Nanobody substitutions against a DUF493 domain protein

The target is a DUF493 domain-containing protein from Deltaproteobacteria. Its site combines a helical face, bearing Arg18, Tyr19, Arg25, Trp94 and Glu98, with strands bearing Ile41, Lys43, Tyr75, Val104, Lys105 and Ile106, all numbered along this target sequence: MYNINGVIVANEKIRHLRYEPLRRRLNEIPYWPHRYLHKVIGKSGELFEKSIADLEVKFPNMKRTQFGKSRNGTYISITFELQADHVDEIISLWLASEEIEDCVKIL

The starting binder was a 126-residue nanobody, also numbered sequentially: QVQLQESGGGLVAAGGSLRLSCAASGNTFSIFIMGWYRQAPGKERELVASIYSDGTAYYADSVKGRFTISRDNAKNTVYLAMASLKPEDTAVYYCAAKEGGAGAGGRMYEEFVDYWGQGTQVTVSS

Backbone model:
Amino acid sequence: MYNINGVIVANEKIRHLRYEPLRRRLNEIPYWPHRYLHKVIGKSGELFEKSIADLEVKFPNMKRTQFGKSRNGTYISITFELQADHVDEIISLWLASEEIEDCVKIL
Amino acid sequence: QVQLQESGGGLVAAGGSLRLSCAASGNTFSIFIMGWYRQAPGKERELVASIYSDGTAYYADSVKGRFTISRDNAKNTVYLAMASLKPEDTAVYYCAAKEGGAGAGGRMYEEFVDYWGQGTQVTVSS
């Protein structure tokens, strides 16, 4: 919860500010649409898989391009491709990815 | 590459306070999360606290209300203010940094930490 001039700013808006360094880097891309690769790593299991399915509903034009497992099967990685029209779509993908249960890394 | 250097450890009486610092140098632009782990003798290393570049912080239950993590982005430095220290807080404290983001709960998982400091000893006497 963040307070500005007596007004409580929603947690989602604060988290959007968290990716401003990423946004600045993405603004250097000279051409759009841009093929963006997004990778998530999580604990193998129903919570992670359900969260991934929920993410895919939010981004119906995003597709899985790679899948990996750790040697002992504890962790899985999924790489997505998003043909992004704007930097804002990529930032929205990062924000939505913060809700993934049992997620250990977002790249 | 990124290098992390801790400072501020030492010997303190129970109930006392310490402030740890960790300065990051090198190519830090992709470091979204920094934090502190600790390892007591004979125990596994455990997450103490983590913080995003925007100041959003997460704490282990064992330190909530006693420890505060903060970050000065201009100095590329993260701090751990430790108050109401107990003998069970005795450990080597390690600074940690991770490229990329975290999922629900904002946790830094140890096996996905990209950079570690050398560690600084905190000893809390009874």

Its CDR1 and CDR2 met the helices, while CDR3 lay mainly along the strands. All structures and binding effects here were computed rather than measured, and may be mistaken. Each variant was built on the running best and compared with it.

1. T28I+F112L moved predicted binding downward. Binder Thr28 had no stable contact, whereas Phe112 lay against target Ile41, Tyr75, Val104 and Lys105. Leucine might cover that patch less fully, but the variant could not be placed reliably, and neither substitution could be blamed alone.

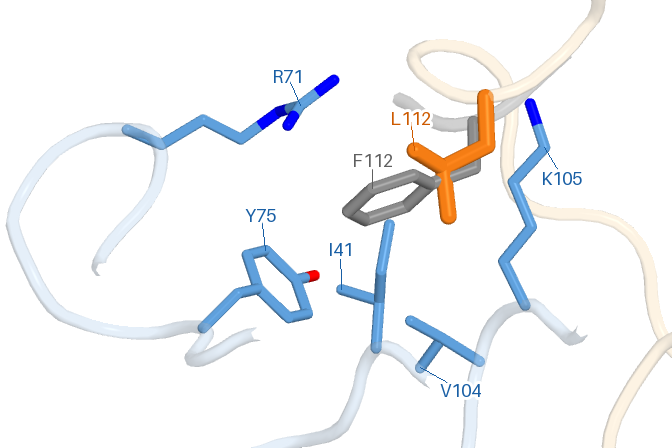
F112L near target Ile41, Tyr75, Val104 and Lys105, with the old side chain gray, the new one orange and target residues blue. The close-ups each come from a single predicted structure, whose polar contacts are dashed; the text counts only contacts that most of the models share.

2. Swapping in D114A gave a weaker predicted binder, with an uncertain pose. Asp114 in CDR3 had formed a salt bridge with target Lys105, which a methyl group cannot do, so the lost charge pairing was the likely cost.

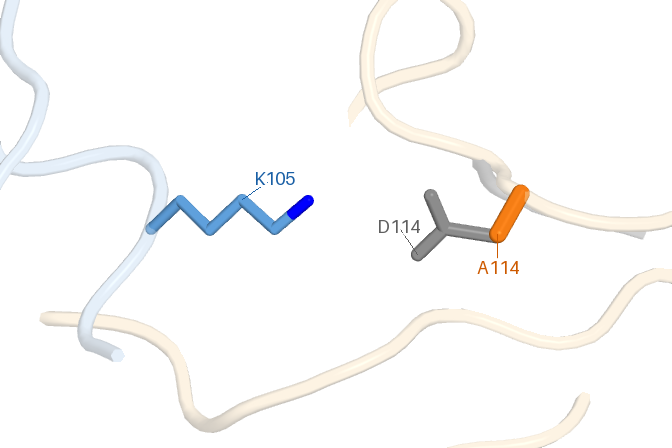
D114A beside target Lys105.

3. The D114F form was predicted to perform worse than the running best, and its pose was also unresolved. With small and large nonpolar replacements both failing, target Lys105 seemed to need the carboxylate.

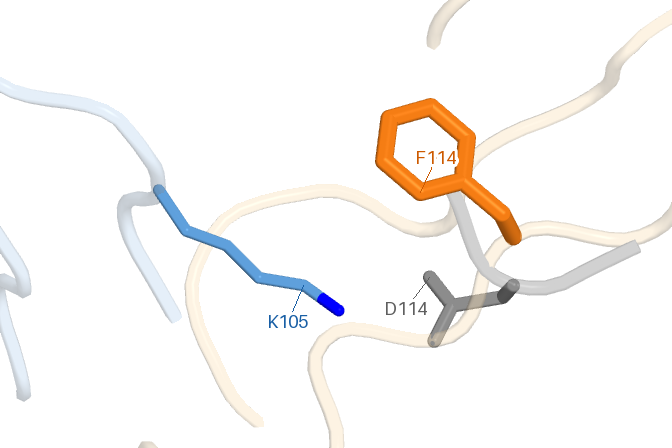
D114F beside target Lys105, laid onto the earlier design's pose.

4. With D54Y+A102R, the binder was expected to bind more weakly. Asp54 in CDR2 had made a salt bridge with target Arg18, while Ala102 in CDR3 only grazed target Glu98 and Ile106. The pair removed an acid and added a bulky cation, but no dependable pose emerged to show which mattered.

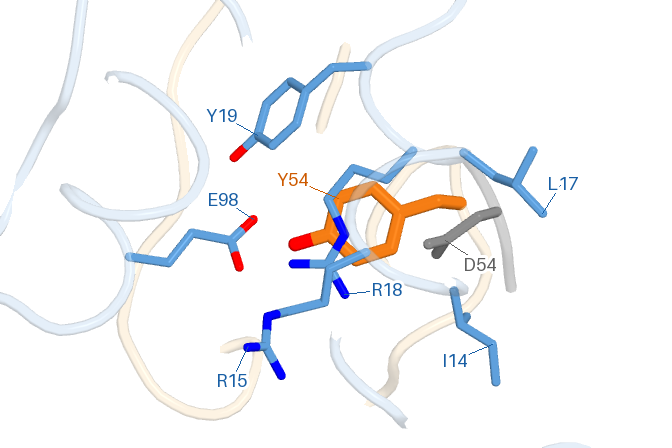
D54Y near target Arg18 and Tyr19, laid onto the earlier design's pose.

5. G101Y weakened predicted binding. Gly101 in CDR3 had made a backbone-to-backbone hydrogen bond with target Ile106. A ring may have been hard to accommodate in this version of the binder, though the model was too uncertain to tell.

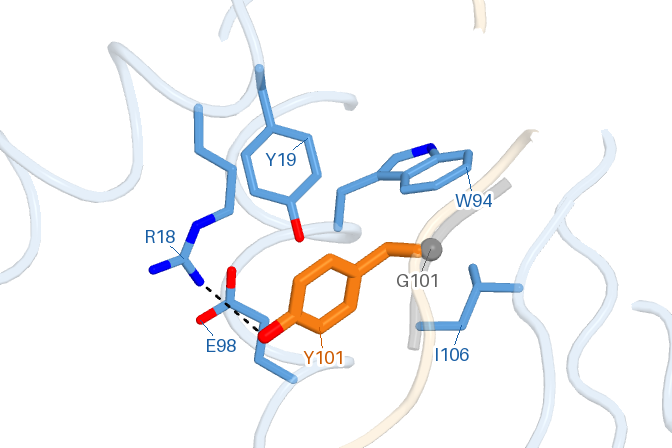
G101Y near target Tyr19, Trp94, Glu98 and Ile106.

6. For F32H+A102G, predicted binding stayed about level. In CDR1, Phe32 had rested against target Tyr19 and Trp94; the smaller, more polar histidine kept only Tyr19. Gly102 remained peripheral. Binder Ala104 lost its contacts with target Ile100 and Glu101, while binder Lys98 gained a hydrogen bond to the target's Val104 backbone, perhaps compensating.

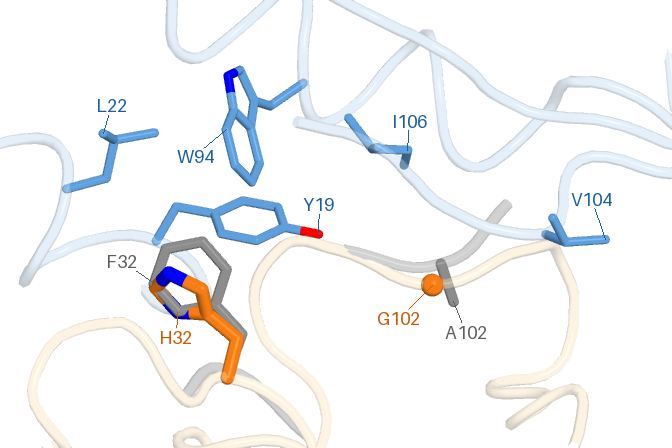
F32H+A102G near target Tyr19, Trp94, Val104 and Ile106.

7. Introducing F32Y produced a stronger predicted binder, which became the running best. Tyrosine preserved the aromatic packing with target Tyr19 and Trp94 and added a hydroxyl. It formed no new hydrogen bond, however, and binder Phe112 lost its packing against target Lys105, so the contacts did not explain the gain.

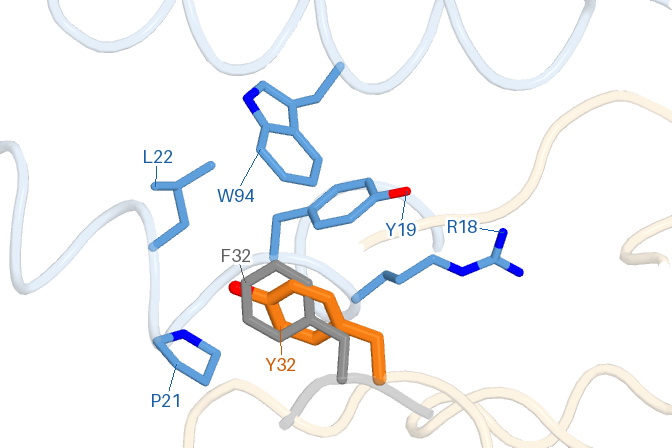
F32Y near target Tyr19, Pro21, Leu22 and Trp94.

8. The G101L form fared far worse than the running best in the prediction, and could not be positioned with confidence. A branched side chain in place of the flexible glycine may have disturbed the backbone pairing with target Ile106.

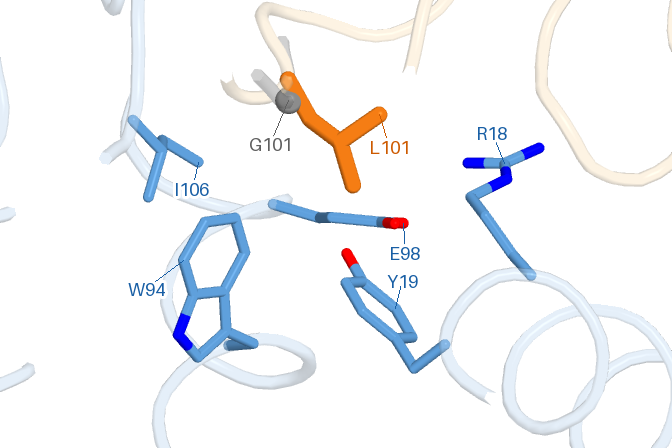
G101L near target Tyr19, Trp94, Glu98 and Ile106.

9. With F29S+D54E, the binder was predicted to bind more strongly, and both substitutions were carried forward. In CDR1, Phe29 had leaned on target Arg25; Ser29 instead hydrogen-bonded to it through its backbone, and binder Tyr32 now bonded to that arginine too. The longer Glu54 kept the salt bridge with target Arg18 and also reached Ile14 and Leu17.

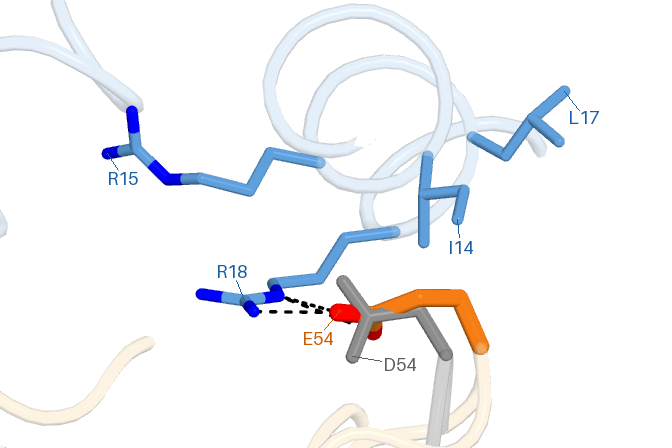
D54E near target Ile14, Leu17 and Arg18.

10. E54D left predicted binding essentially unchanged, so Glu54 stayed. Aspartate held the salt bridge with target Arg18 but gave up Ile14 and Leu17, while binder Lys98 bonded to the target's Val104 backbone. This reversion suggested that the previous gain came mainly from F29S, perhaps by letting polar groups gather around target Arg25.

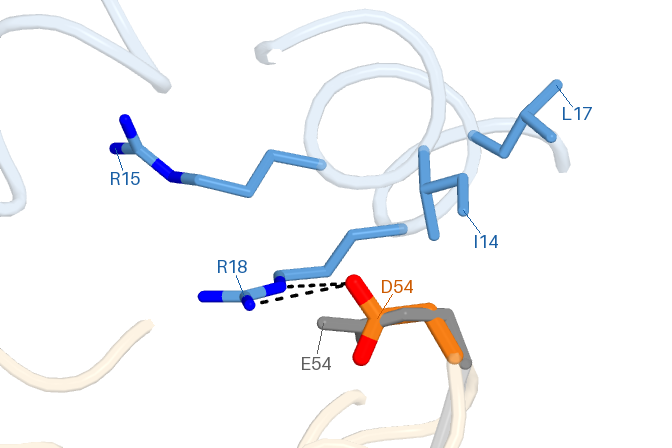
E54D near target Ile14, Leu17 and Arg18.

11. E54W+K98Q sent predicted binding sharply upward and became the running best. Trp54 traded the salt bridge for packing against target Arg18 and Tyr19, good partners for a broad indole. In CDR3, Gln98 stayed against target Lys105, removed a like charge beside it, and hydrogen-bonded to the target's Val104 backbone. Binder Tyr109 and Phe112 gained hydrogen bonds to target Lys43 and Lys105, respectively. These changes apparently outweighed the contacts that binder Tyr32 lost with target Pro21, and Tyr52 and Ser53 with target Arg18, but the credit could not be divided between the substitutions.

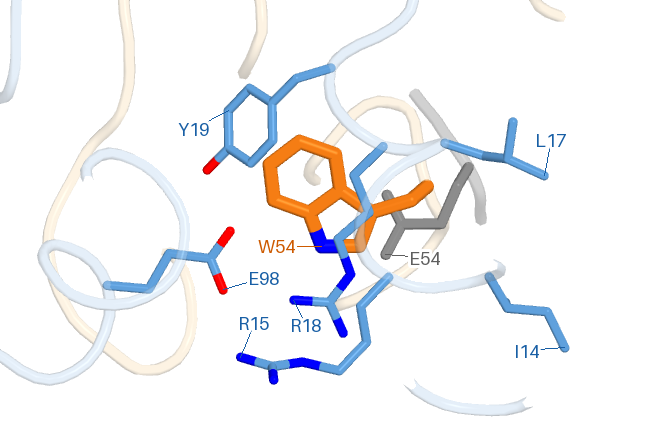
E54W near target Arg18 and Tyr19.

12. Swapping in Y109G gave a much weaker predicted binder, with no trustworthy pose. Tyr109 in CDR3 had covered target Lys43 and Val104 and hydrogen-bonded to the lysine. Glycine removed all of that and probably loosened the loop.

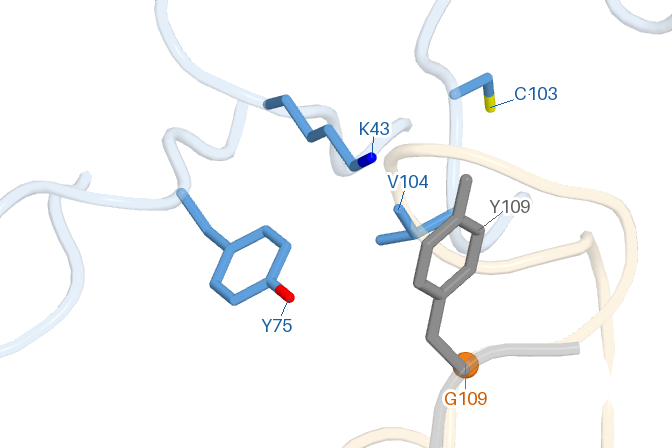
Y109G near target Lys43 and Val104, laid onto the earlier design's pose.

13. The Y109F form was modelled on a par with the running best, which kept its tyrosine. Phenylalanine lost the hydrogen bond to target Lys43 but retained the packing on Lys43 and Val104. Set beside the glycine result, this implied that the ring mattered and the hydroxyl was dispensable.

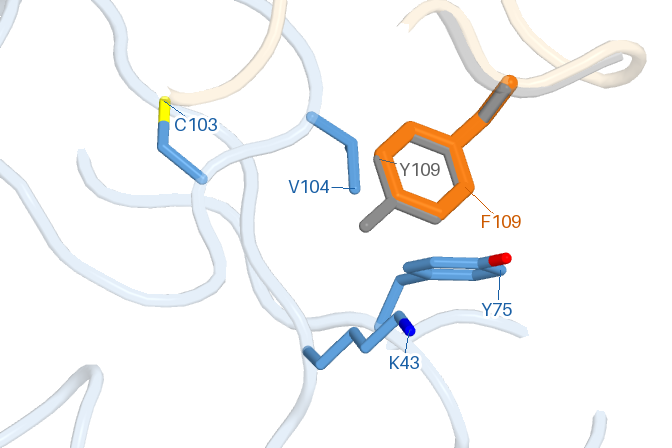
Y109F near target Lys43 and Val104.

14. With G101H+E111V, the binder was expected to bind far more weakly. His101 kept the backbone bond to target Ile106, hydrogen-bonded to Tyr19, and nestled among Tyr19, Trp94, Glu98 and Ile106. Val111 still touched target Tyr75 but lacked the hydrogen bond Glu111 had made to it. That loss, or partial burial of a polar imidazole, could have been responsible; added contacts evidently did not guarantee a gain.

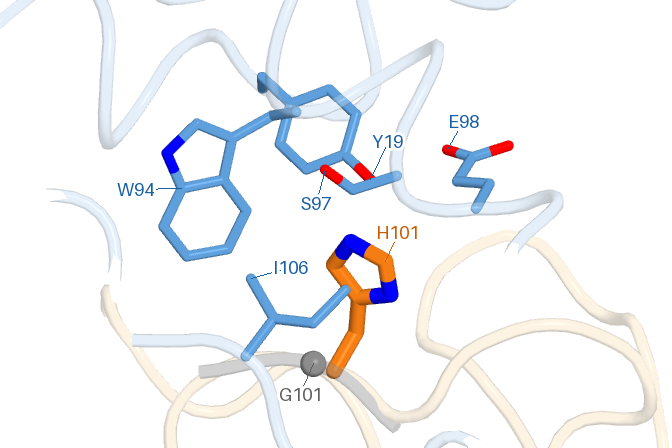
G101H near target Tyr19, Trp94, Glu98 and Ile106.

15. E99W weakened predicted binding. Both side chains at this CDR3 position only brushed target Lys105, Ile106 and Leu107, and binder Ser30 even gained a hydrogen bond to target Arg25. The contacts offered no explanation, though losing an acid near Lys105 may have mattered.

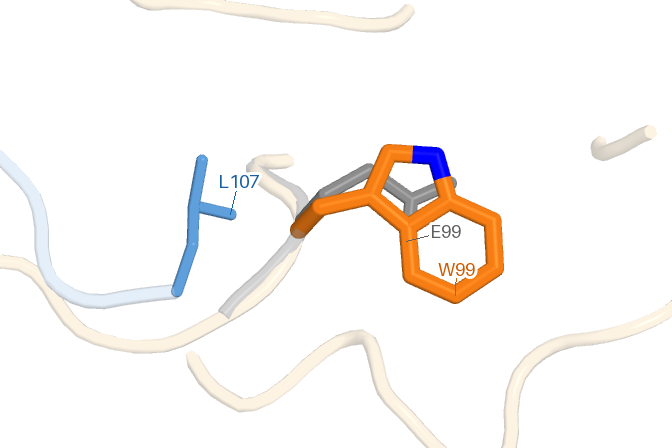
E99W beside target Leu107.

16. For Q98N, predicted binding hardly moved, and Gln98 was retained. The shorter amide no longer held target Val104 or Lys105. Binder Tyr109 also lost its bond to target Lys43, and Glu111 its packing on target Tyr75. The glutamine's own contacts therefore seemed to contribute little.

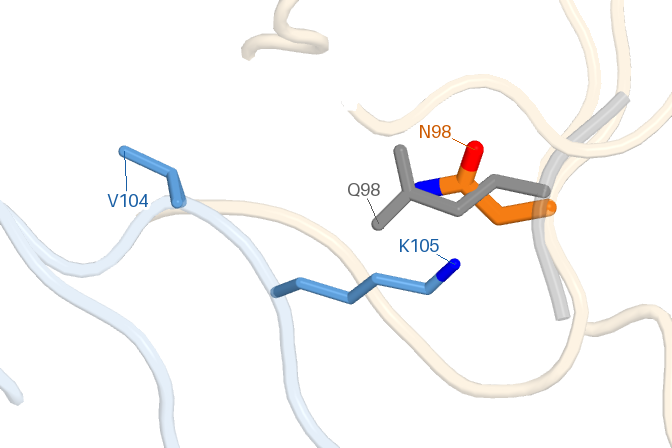
Q98N near target Val104 and Lys105.

17. Introducing S29T+F112L left the model binding about as well as the running best, which stood. Thr29, like the serine in this comparison, only skimmed target Pro21 and Arg25. Leu112 lost target Ile41 and Tyr75 but kept Val104 and Lys105, including its backbone hydrogen bond to the lysine. Leucine was thus tolerated here, unlike in variant 1, where its partner substitution and background differed.

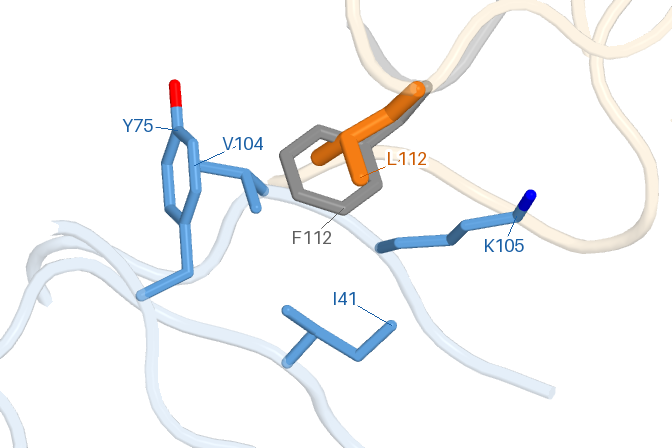
F112L near target Ile41, Tyr75, Val104 and Lys105.

18. The G101Y form was predicted to outperform the running best and replaced it. Tyr101 preserved the backbone bond with target Ile106 and settled against Trp94, Glu98, Cys103 and Ile106, plausibly filling space that glycine left empty. Binder Ser30 also bonded to target Arg25. The same substitution had lost in variant 5, so the intervening changes at binder positions 29, 32, 54 and 98 had presumably made the ring easier to seat.

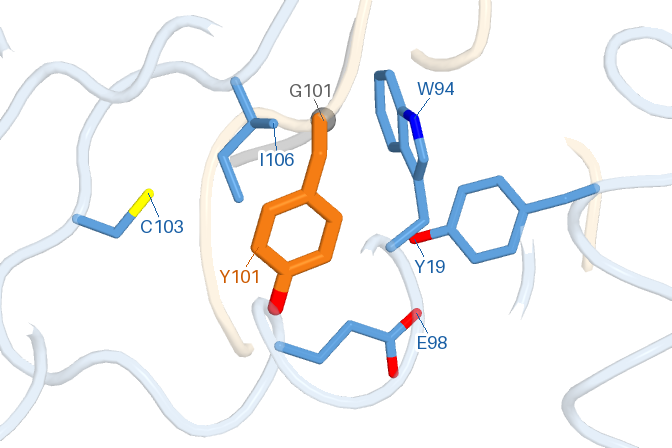
G101Y near target Trp94, Glu98, Cys103 and Ile106.

19. With S53G+F112Y, the binder was predicted to bind more weakly. Gly53 in CDR2 gave up the serine's marginal contact with target Arg18, while Tyr112 reproduced the phenylalanine's contacts. Hydrogen bonds from binder Ser29 to target Arg25 and from binder Tyr109 to target Lys43 disappeared. A looser CDR2 or an unpaired hydroxyl might have been the cause, but the two were not separated.

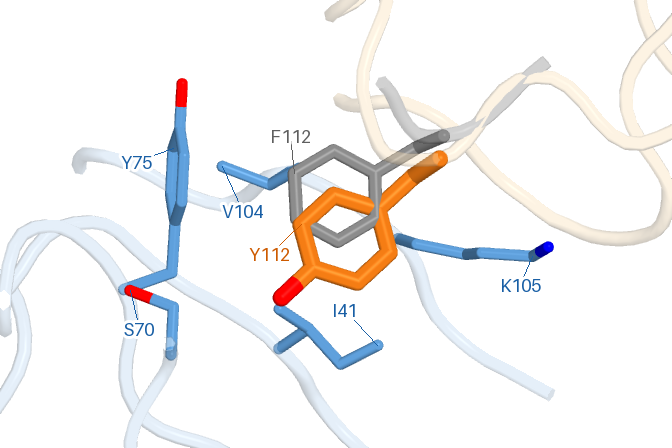
F112Y near target Ile41, Tyr75, Val104 and Lys105.

The overall best was variant 18, carrying F29S+F32Y+D54W+K98Q+G101Y. It had a confidently modelled interface and was predicted to bind far better than the start. Its sequence was: QVQLQESGGGLVAAGGSLRLSCAASGNTSSIYIMGWYRQAPGKERELVASIYSWGTAYYADSVKGRFTISRDNAKNTVYLAMASLKPEDTAVYYCAAQEGYAGAGGRMYEEFVDYWGQGTQVTVSS

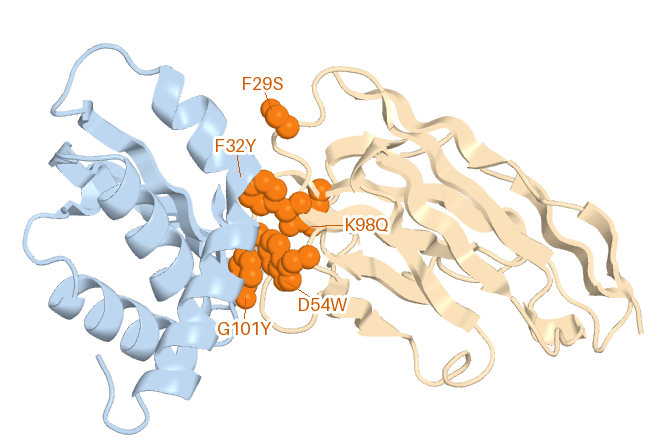
The final complex, with the target pale blue, the binder pale orange and the side chains that differ from the start as orange spheres.

On the target's helical face, the predictions favor binder Tyr32 against target Tyr19 and Trp94, and a small polar residue at binder position 29, which with Ser30 and Tyr32 offers hydrogen bonds to target Arg25. Binder Trp54, gained together with a neutral amide at 98, suits target Arg18 and Tyr19. Binder Tyr101 is favored beside target Trp94 and Ile106, with its backbone bond intact, but only in the later background.

Along the strands, they favor an aromatic ring at binder position 109 over target Lys43 and Val104, phenylalanine or possibly leucine at 112, and Asp114 paired with target Lys105. Keeping the binder's Glu99 and Glu111 appears prudent. They disfavor nonpolar replacements at binder position 114, glycine at 109, tryptophan at 99 and leucine at 101, as well as the pairs T28I+F112L, D54Y+A102R, G101H+E111V and S53G+F112Y in the backgrounds tried.